Scientist: The target is a fluoroacetyl-CoA-specific thioesterase-like domain-containing protein from Synergistales: MLDISQLVSLGSERAIKKTVSVDDTVGNSSLYLEQFLSTSACINMVVRMATEMVDQALPQGFISVGYHTEITHEEPTMMGAEVSYKVVLKEIDGNRLTFDFEISDKNGIVSYGKHVRAVVNYTKLLEKAKERMST

The starting nanobody, numbered sequentially, is: QVQLQESGGGLVQAGGSLRLSCAASGSTSRIKDADWDRQAPGKQRELVATILSSGSTNYADSVKGRFTISRDNAKNTVYLQMNSLKPEDTAVYYCNADFEGRSSLGNEYWGQGTQVTVSS

A model of the two together, with the target as the first chain:
């Protein structure tokens, strides 16, 4: 039996500091937001951090995929600000792993949320996706 | 809680046959999509066969014509018929399946494996 709890540990965490760059402003919906950390950049970093925490521990042929993501933005963040991303594995339920995340600057939390990944067999996932295209 | 249990492994002479079974318990949901993987010591895990709810099947080139995946929905069981076995087929064989219901992505389960050993 693939037992994810023997491969990764509840409470495991990763933190990364990053200065908001022009690449982190991509995906904003408005010219007025050109200098702000975008929602898509936040989610992209969280997804990469969570994936790196999990997929390296999986047996060959298994990957994690995004299942659910929610994010709340409390404060704006401008290009040039330093932010800290913190991702924590909070729950393992069957093939689902729930991560809590926070994004903070020197003045406190600016965004937070949850990211859930599902561990799946890659080749089966690919065959299922191909079948959906042909029906 | 849903569990998958493989059975039917063992020691067999080259050229022989085995039938692996994968039974689901702990759920009233039917197996939707299933596959058999294998891993030999020191080798990468390899997909052997898949069966989708549509009935569509797919096989690794190394087993085509020798192995057949099938299912019995009444028993909620998936099978792997392995014929013309070769020493290269020696591995732990794993069953993986998701179940009918909500999202198949968040509802996939894995068995613990059954050893198949093919002697020359």
């Amino acid at each position: 039996m693939l037992d994810i709890s023997q491969l990764v540990s509840l409470g495991s965490e990763r933190a990364i500091k990053k200065t908001v760059s022009v690449d982190d402003t991509v995906g904003n919906s408005s010219l007025y937001l050109e200098q702000f950390l975008s929602t898509s950049a936040c989610i992209n970093m969280v997804v990469r951090m969570a994936t790196e925490m999990v997929d390296q521990a999986l047996p060959q042929g298994f990957i994690s995929v995004g299942y659910h993501t929610e994010i709340t933005h409390e404060e704006p963040t401008m290009m040039g600000a330093e932010v800290s991303y913190k991702v924590v594995l909070k729950e393992i339920d069957g093939n689902r792993l729930t991560f809590d995340f926070e994004i903070s600057d020197k003045n406190g939390i600016v965004s937070y949320g949850k990211h859930v990944r599902a561990v799946v067999n890659y080749t089966k996932l690919l065959e299922k996706a191909k079948e959906r295209m042909s029906t | 809680q849903v569990q998958l249990q493989e059975s039917g492994g063992g020691l067999v002479q080259a050229g022989g046959s085995l039938r692996l079974s994968c039974a689901a318990s702990g759920s009233t949901s039917r197996i939707k999509d299933a596959d058999w993987d294998r891993q030999a010591p020191g080798k990468q895990r390899e997909l052997v066969a898949t069966i989708l709810s549509s009935g569509s099947t797919n096989y690794a080139d190394s087993v085509k014509g020798r192995f057949t995946i099938s299912r019995d929905n009444a028993k909620n069981t998936v099978y792997l018929q392995m014929n013309s076995l070769k020493p290269e087929d020696t591995a732990v064989y794993y069953c993986n399946a998701d179940f009918e219901g909500r999202s198949s992505l968040g509802n996939e389960y894995w068995g613990q494996g059954t050893q198949v050993t093919v002697s020359s």

Colleague: Nothing here is measured; every structure and every effect on binding is a model's prediction.

Scientist: How does S54W, in CDR2, alter the way the binder recognises the target?

Colleague: Predicted recognition worsens. The binder has no reliable placement with either serine or tryptophan, so contacts can't explain why. The start remains the working design.

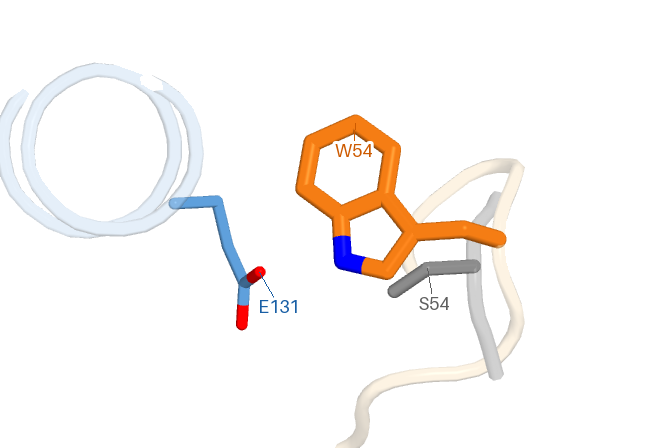
S54W near target E131, with the old side chain gray, the new one orange and target residues blue. These views use one predicted model apiece and draw its polar contacts as dashes; the description keeps to bonds found in a majority of the models.

Scientist: How would you characterise the impact of T50L, also in CDR2, on the bound state?

Colleague: It is predicted to be stabilised. The previously unsettled binder now rests L50 against E127 on a target helix. Leucine plausibly covers the nonpolar stem of that glutamate better than threonine can. T50L enters the working design.

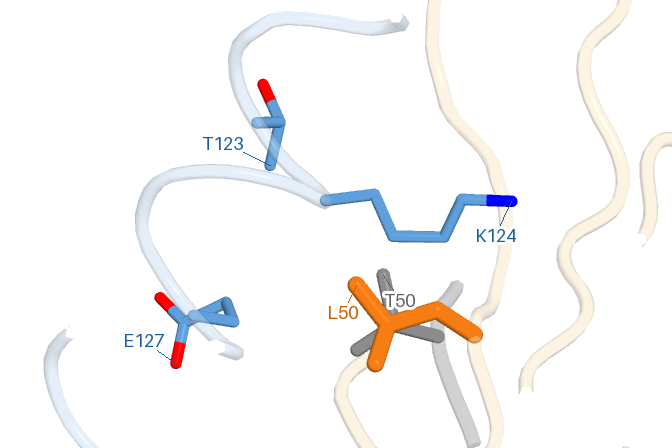
T50L with target T123, K124 and E127.

Scientist: If we introduced D35W in CDR1 and N107D in CDR3, should we expect improvement?

Colleague: Yes, improvement is expected. Position 35 trades a salt bridge with target K124 for packing against K124 and N121, while binder D98 takes up pairing with that lysine. Position 107 exchanges a backbone hydrogen bond to target N95 for a salt bridge with target R96. Either edit could be responsible, and both are kept.

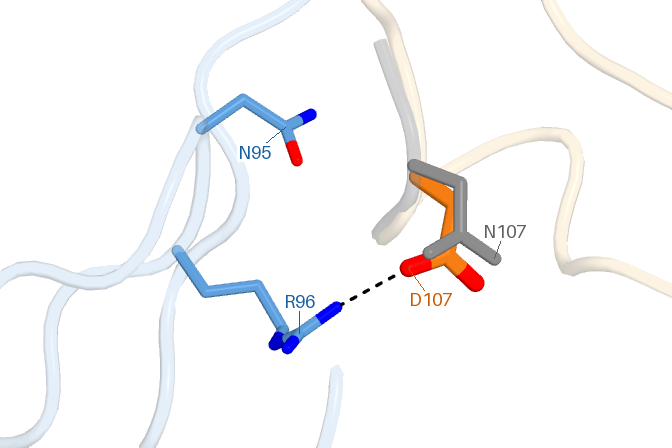
N107D with target N95 and R96.

Scientist: Tell me if L105Q, in CDR3, compromises binding.

Colleague: Yes, severely, in the prediction. Glutamine keeps leucine's backbone hydrogen bond to target N95 and adds contact with target L125, but binder S53 loses its bond to target K128. A polar amide may suit these greasy surroundings poorly. Leucine stays.

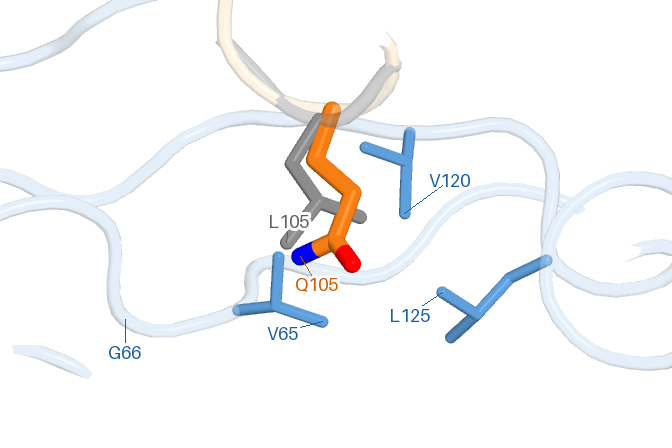
L105Q with target V65, G66, V120 and L125.

Scientist: After G106E, next along CDR3, how well does this binder bind?

Colleague: Probably far less well than before. Glycine's backbone hydrogen-bonds to target R96, whereas with glutamate the binder has no dependable pose. The loop may need glycine's small size or flexibility, so it is retained.

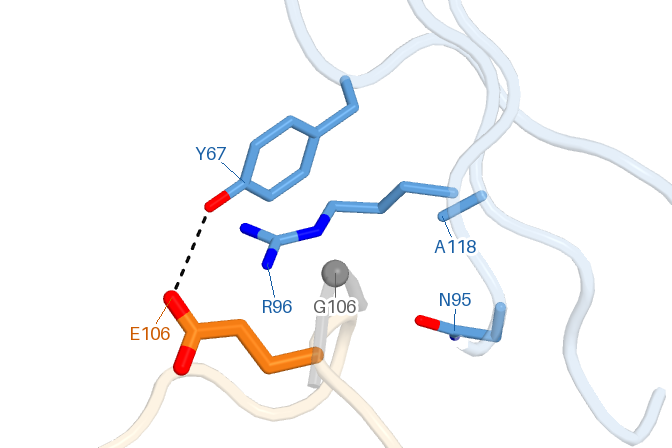
G106E with target Y67, N95, R96 and A118.

Scientist: Suppose G106Q and D107W were present. Would this become a poorer binder?

Colleague: Yes, a much poorer one is predicted. Q106 only grazes target N95 and R96, and W107 leans on N95. The backbone bond and salt bridge to R96 both vanish, which may explain the decline, though the edits can't be separated. Neither is adopted.

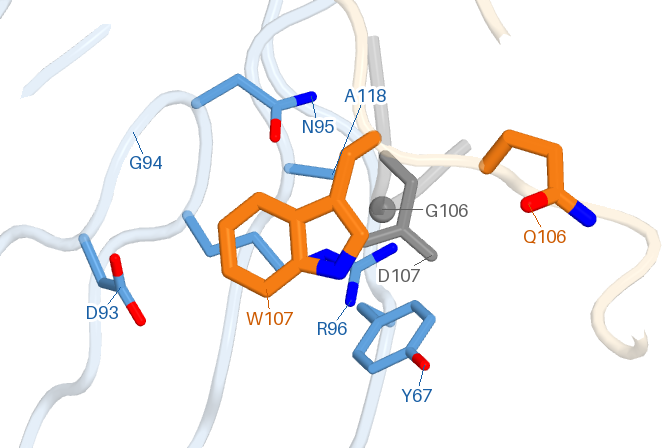
G106Q and D107W with target Y67, N95 and R96.

Scientist: How do S53N and S54Y, in CDR2, alter recognition?

Colleague: It worsens in the model. S53 hydrogen-bonds to target K128, which asparagine hardly reaches. Y54 keeps the backbone bond to target E131 and packs against E131 and T135, but loses serine's side-chain bond. Small hydroxyl groups seem to fit this helix better, and both serines remain.

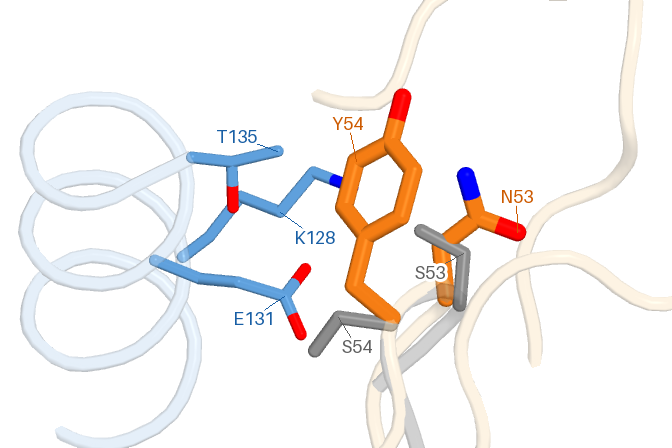
S53N and S54Y with target K128, E131 and T135.

Scientist: What do L50S and S104E, in CDR2 and CDR3, do to the bound state?

Colleague: They are predicted to destabilise it greatly. Serine replaces leucine's packing on target K124 and E127 with a hydrogen bond to E127, and position 104's backbone bond shifts from target K124 to K128. Lost nonpolar cover would fit the earlier gain from T50L, but S104E may contribute. Both are dropped.

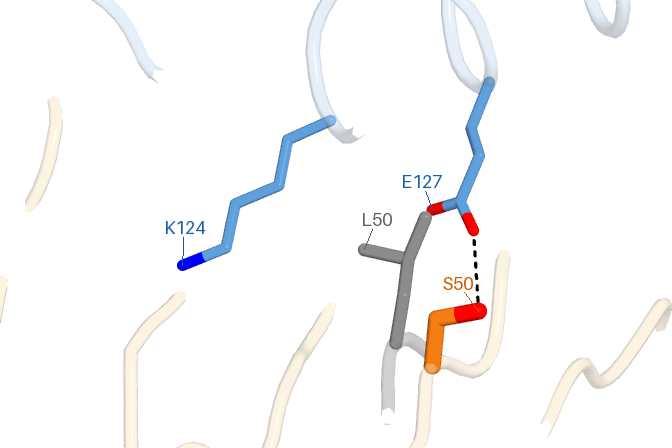
L50S with target K124 and E127.

Scientist: With W35H in CDR1 and S103V in CDR3, should we expect improvement?

Colleague: No, expect a steep decline. W35 lies against target N121 and K124, and S103 just brushes target Y67; after the edits, no convincing pose remains. Histidine's smaller, more polar ring may be inadequate, though valine could share the blame. The working design stands.

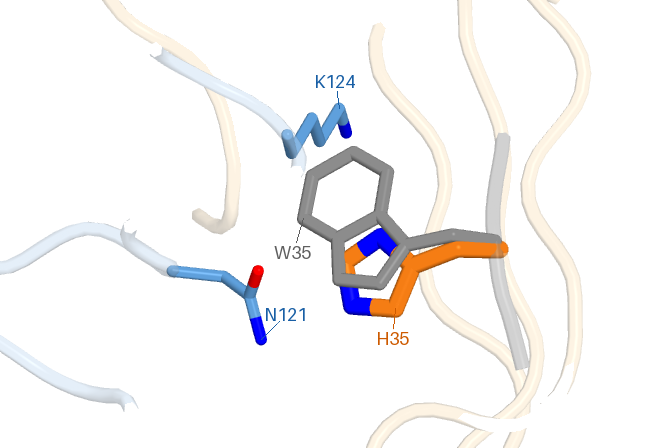
W35H with target N121 and K124.

Scientist: Tell me whether W35D, with D98E in CDR3, compromises binding.

Colleague: Yes, predicted binding suffers badly. D35 regains its salt bridge with target K124, and the longer E98 pairs with target K128 as well as K124. The extra charge pairing apparently can't replace tryptophan's broad packing, although neither edit is isolated. Neither is kept.

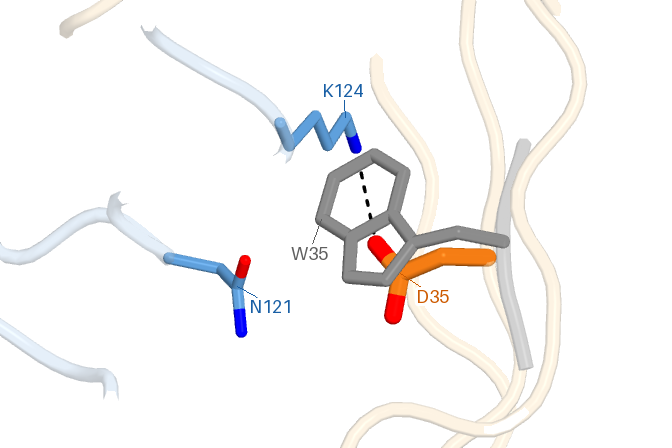
W35D with target N121 and K124.

Scientist: After G106V and D107P, how well does it bind?

Colleague: Probably less well. Valine packs against target Y67 and R96 but lacks glycine's backbone bond, while proline gives up the R96 salt bridge and scarcely meets target N95. Packing seems an incomplete substitute for those polar links, so we discard the pair.

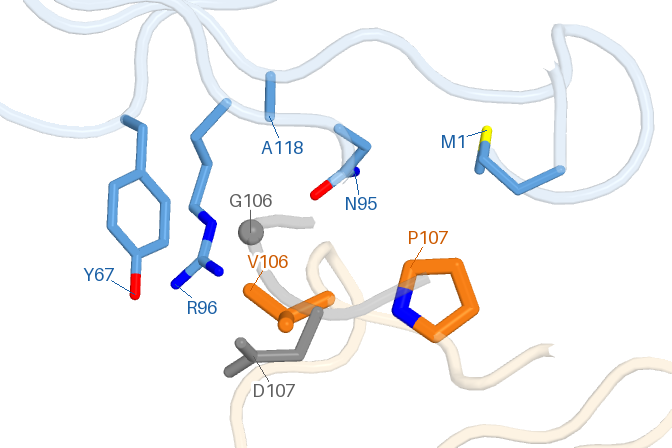
G106V and D107P with target Y67, N95 and R96.

Scientist: Suppose we had D33S in CDR1 with G106D. Would the binder be poorer?

Colleague: Yes, far poorer, by prediction. D33 packs against target K124 and K128 and pairs with K128, despite sitting near the like-charged target E131. Removing it along with the glycine leaves no trustworthy pose. Either loss could matter, and both edits are rejected.

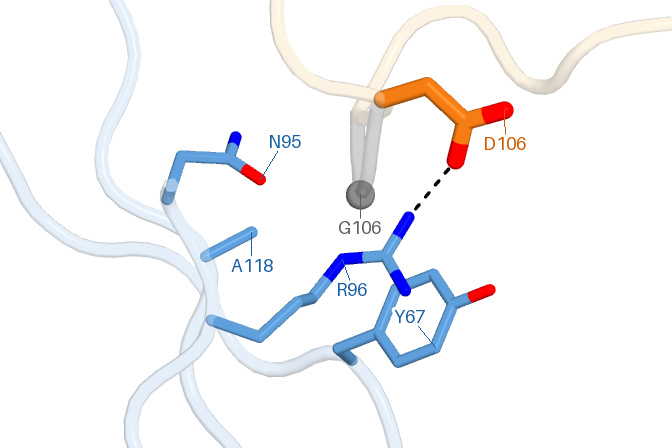
G106D with target Y67, N95, R96 and A118.

Scientist: How does E108S, in CDR3, alter recognition?

Colleague: Predicted recognition is essentially unchanged. Glutamate packs against target V120, bonds to the backbone of N121 and pairs with K124; serine merely skims target N95. Binder D33 picks up a salt bridge to K124, perhaps compensating. E108 looks dispensable, but with no gain it stays.

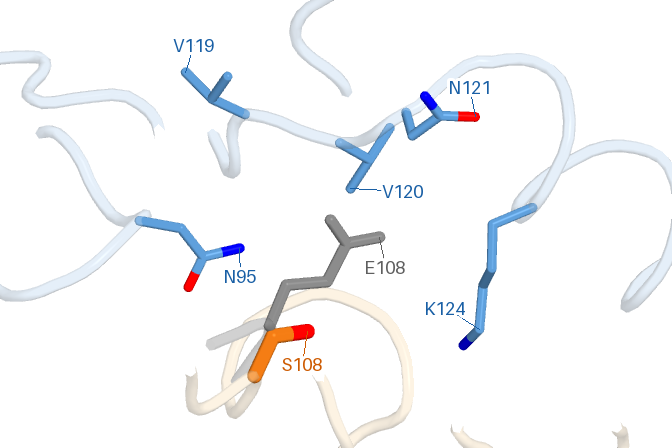
E108S with target N95, V120, N121 and K124.

Scientist: What is the impact of N58D, in CDR2, on the bound state?

Colleague: The model has it strongly destabilised. Neutral asparagine rests on target E127, while aspartate puts a negative charge beside that glutamate. The shapes are so similar that repulsion is the likely cause. We keep asparagine.

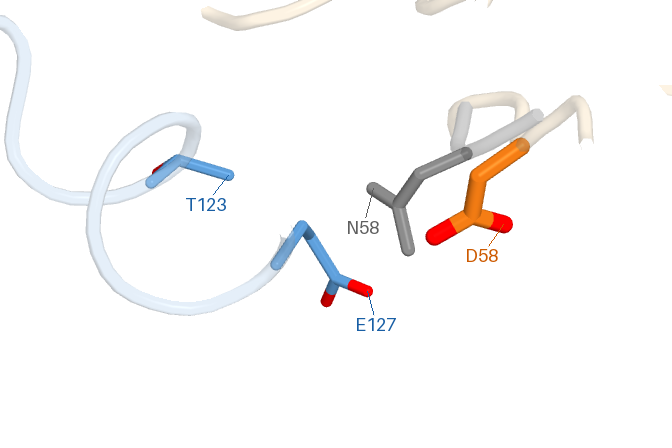
N58D with target T123 and E127.

Scientist: If we introduced L105I and E108I in CDR3, should we expect improvement?

Colleague: Yes, a gain is expected. I105 preserves the backbone bond to target N95 and adds packing on target Y67. I108 abandons glutamate's contacts and settles against N95. Elsewhere, binder R45 bonds to the backbone of target M1. Branched nonpolar side chains may seat this loop better, though the credit can't be divided. Both join the working design.

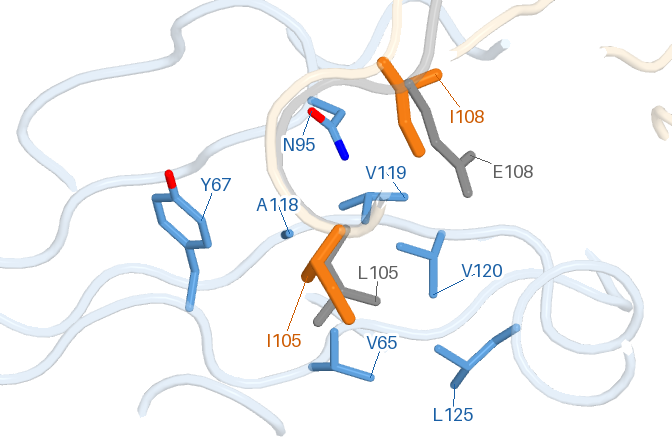
L105I and E108I with target Y67, N95 and V120.

Scientist: Tell me if A34G in CDR1 and S56R in CDR2 compromise binding.

Colleague: They don't; they are predicted to strengthen it. Position 34 makes no lasting target contact either way. Nor does S56, but arginine forms a salt bridge with target E127 and lies along K130 and E131, despite K130's positive charge. That reach offers an explanation, although glycine could help indirectly. Both carry forward.

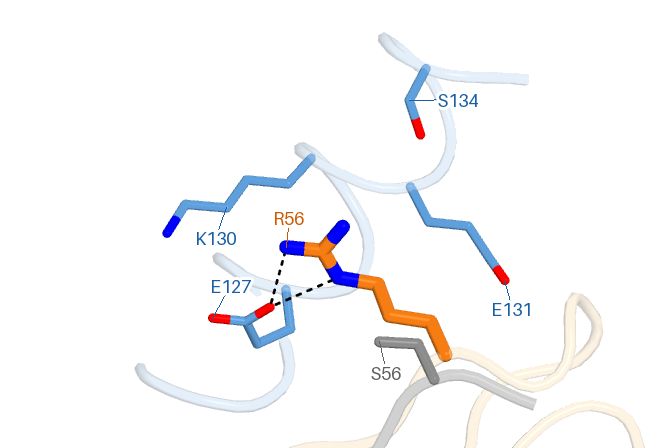
S56R with target E127, K130, E131 and S134.

Scientist: After N58D together with I108P, how well does it bind?

Colleague: Probably much less well. D58 again brings like charge to target E127. Proline still touches target N95 but loses isoleucine's backbone bond to it, consistent with proline having no amide hydrogen. N58D was already harmful alone, so proline's share is unclear. Neither is adopted.

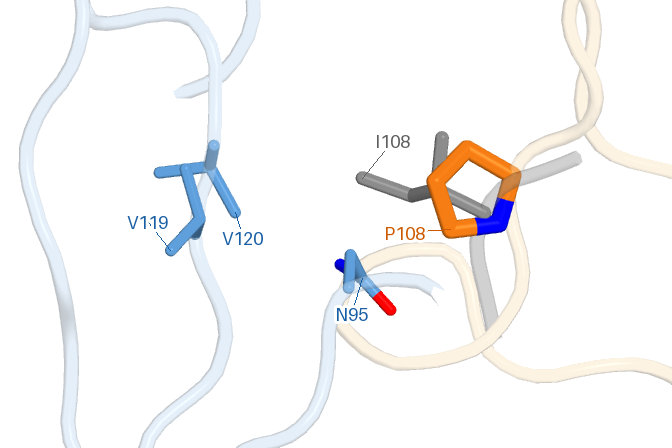
I108P with target N95, V119 and V120.

Scientist: Which design comes out best overall?

Colleague: The one carrying A34G, D35W, T50L, S56R, L105I, N107D and E108I, which has a confidently modelled interface and is predicted to bind far better than the start: QVQLQESGGGLVQAGGSLRLSCAASGSTSRIKDGWWDRQAPGKQRELVALILSSGRTNYADSVKGRFTISRDNAKNTVYLQMNSLKPEDTAVYYCNADFEGRSSIGDIYWGQGTQVTVSS

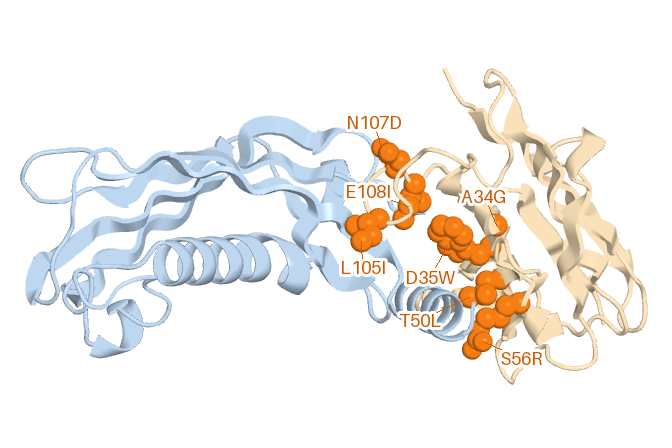
The final complex, with the target pale blue, the binder pale orange and side chains that differ from the start as orange spheres.

Scientist: What does this target want from a binder?

Colleague: Along the target helix bearing K124, E127, K128 and E131, the predictions favor nonpolar cover for the side-chain stems and polar partners for their tips. The binder's W35, L50 and L52 supply the cover. Its D33 and D98 meet the lysines, R56 meets E127, and the small S53 and S54 offer hydrogen bonds.

At target N95 and R96, they favor a CDR3 that bonds through its backbone, with a nonpolar residue at 105, glycine at 106 and aspartate at 107. Position 108 is more tolerant, accepting serine or isoleucine. Framework R45 and W110 add contacts with target M1.

The clearest things to avoid are negative charge at binder position 58, glutamine at 105 and replacing G106. Smaller, polar residues at 35 or 50 and aromatics at 54 also look unfavorable, though much of that evidence comes from paired edits.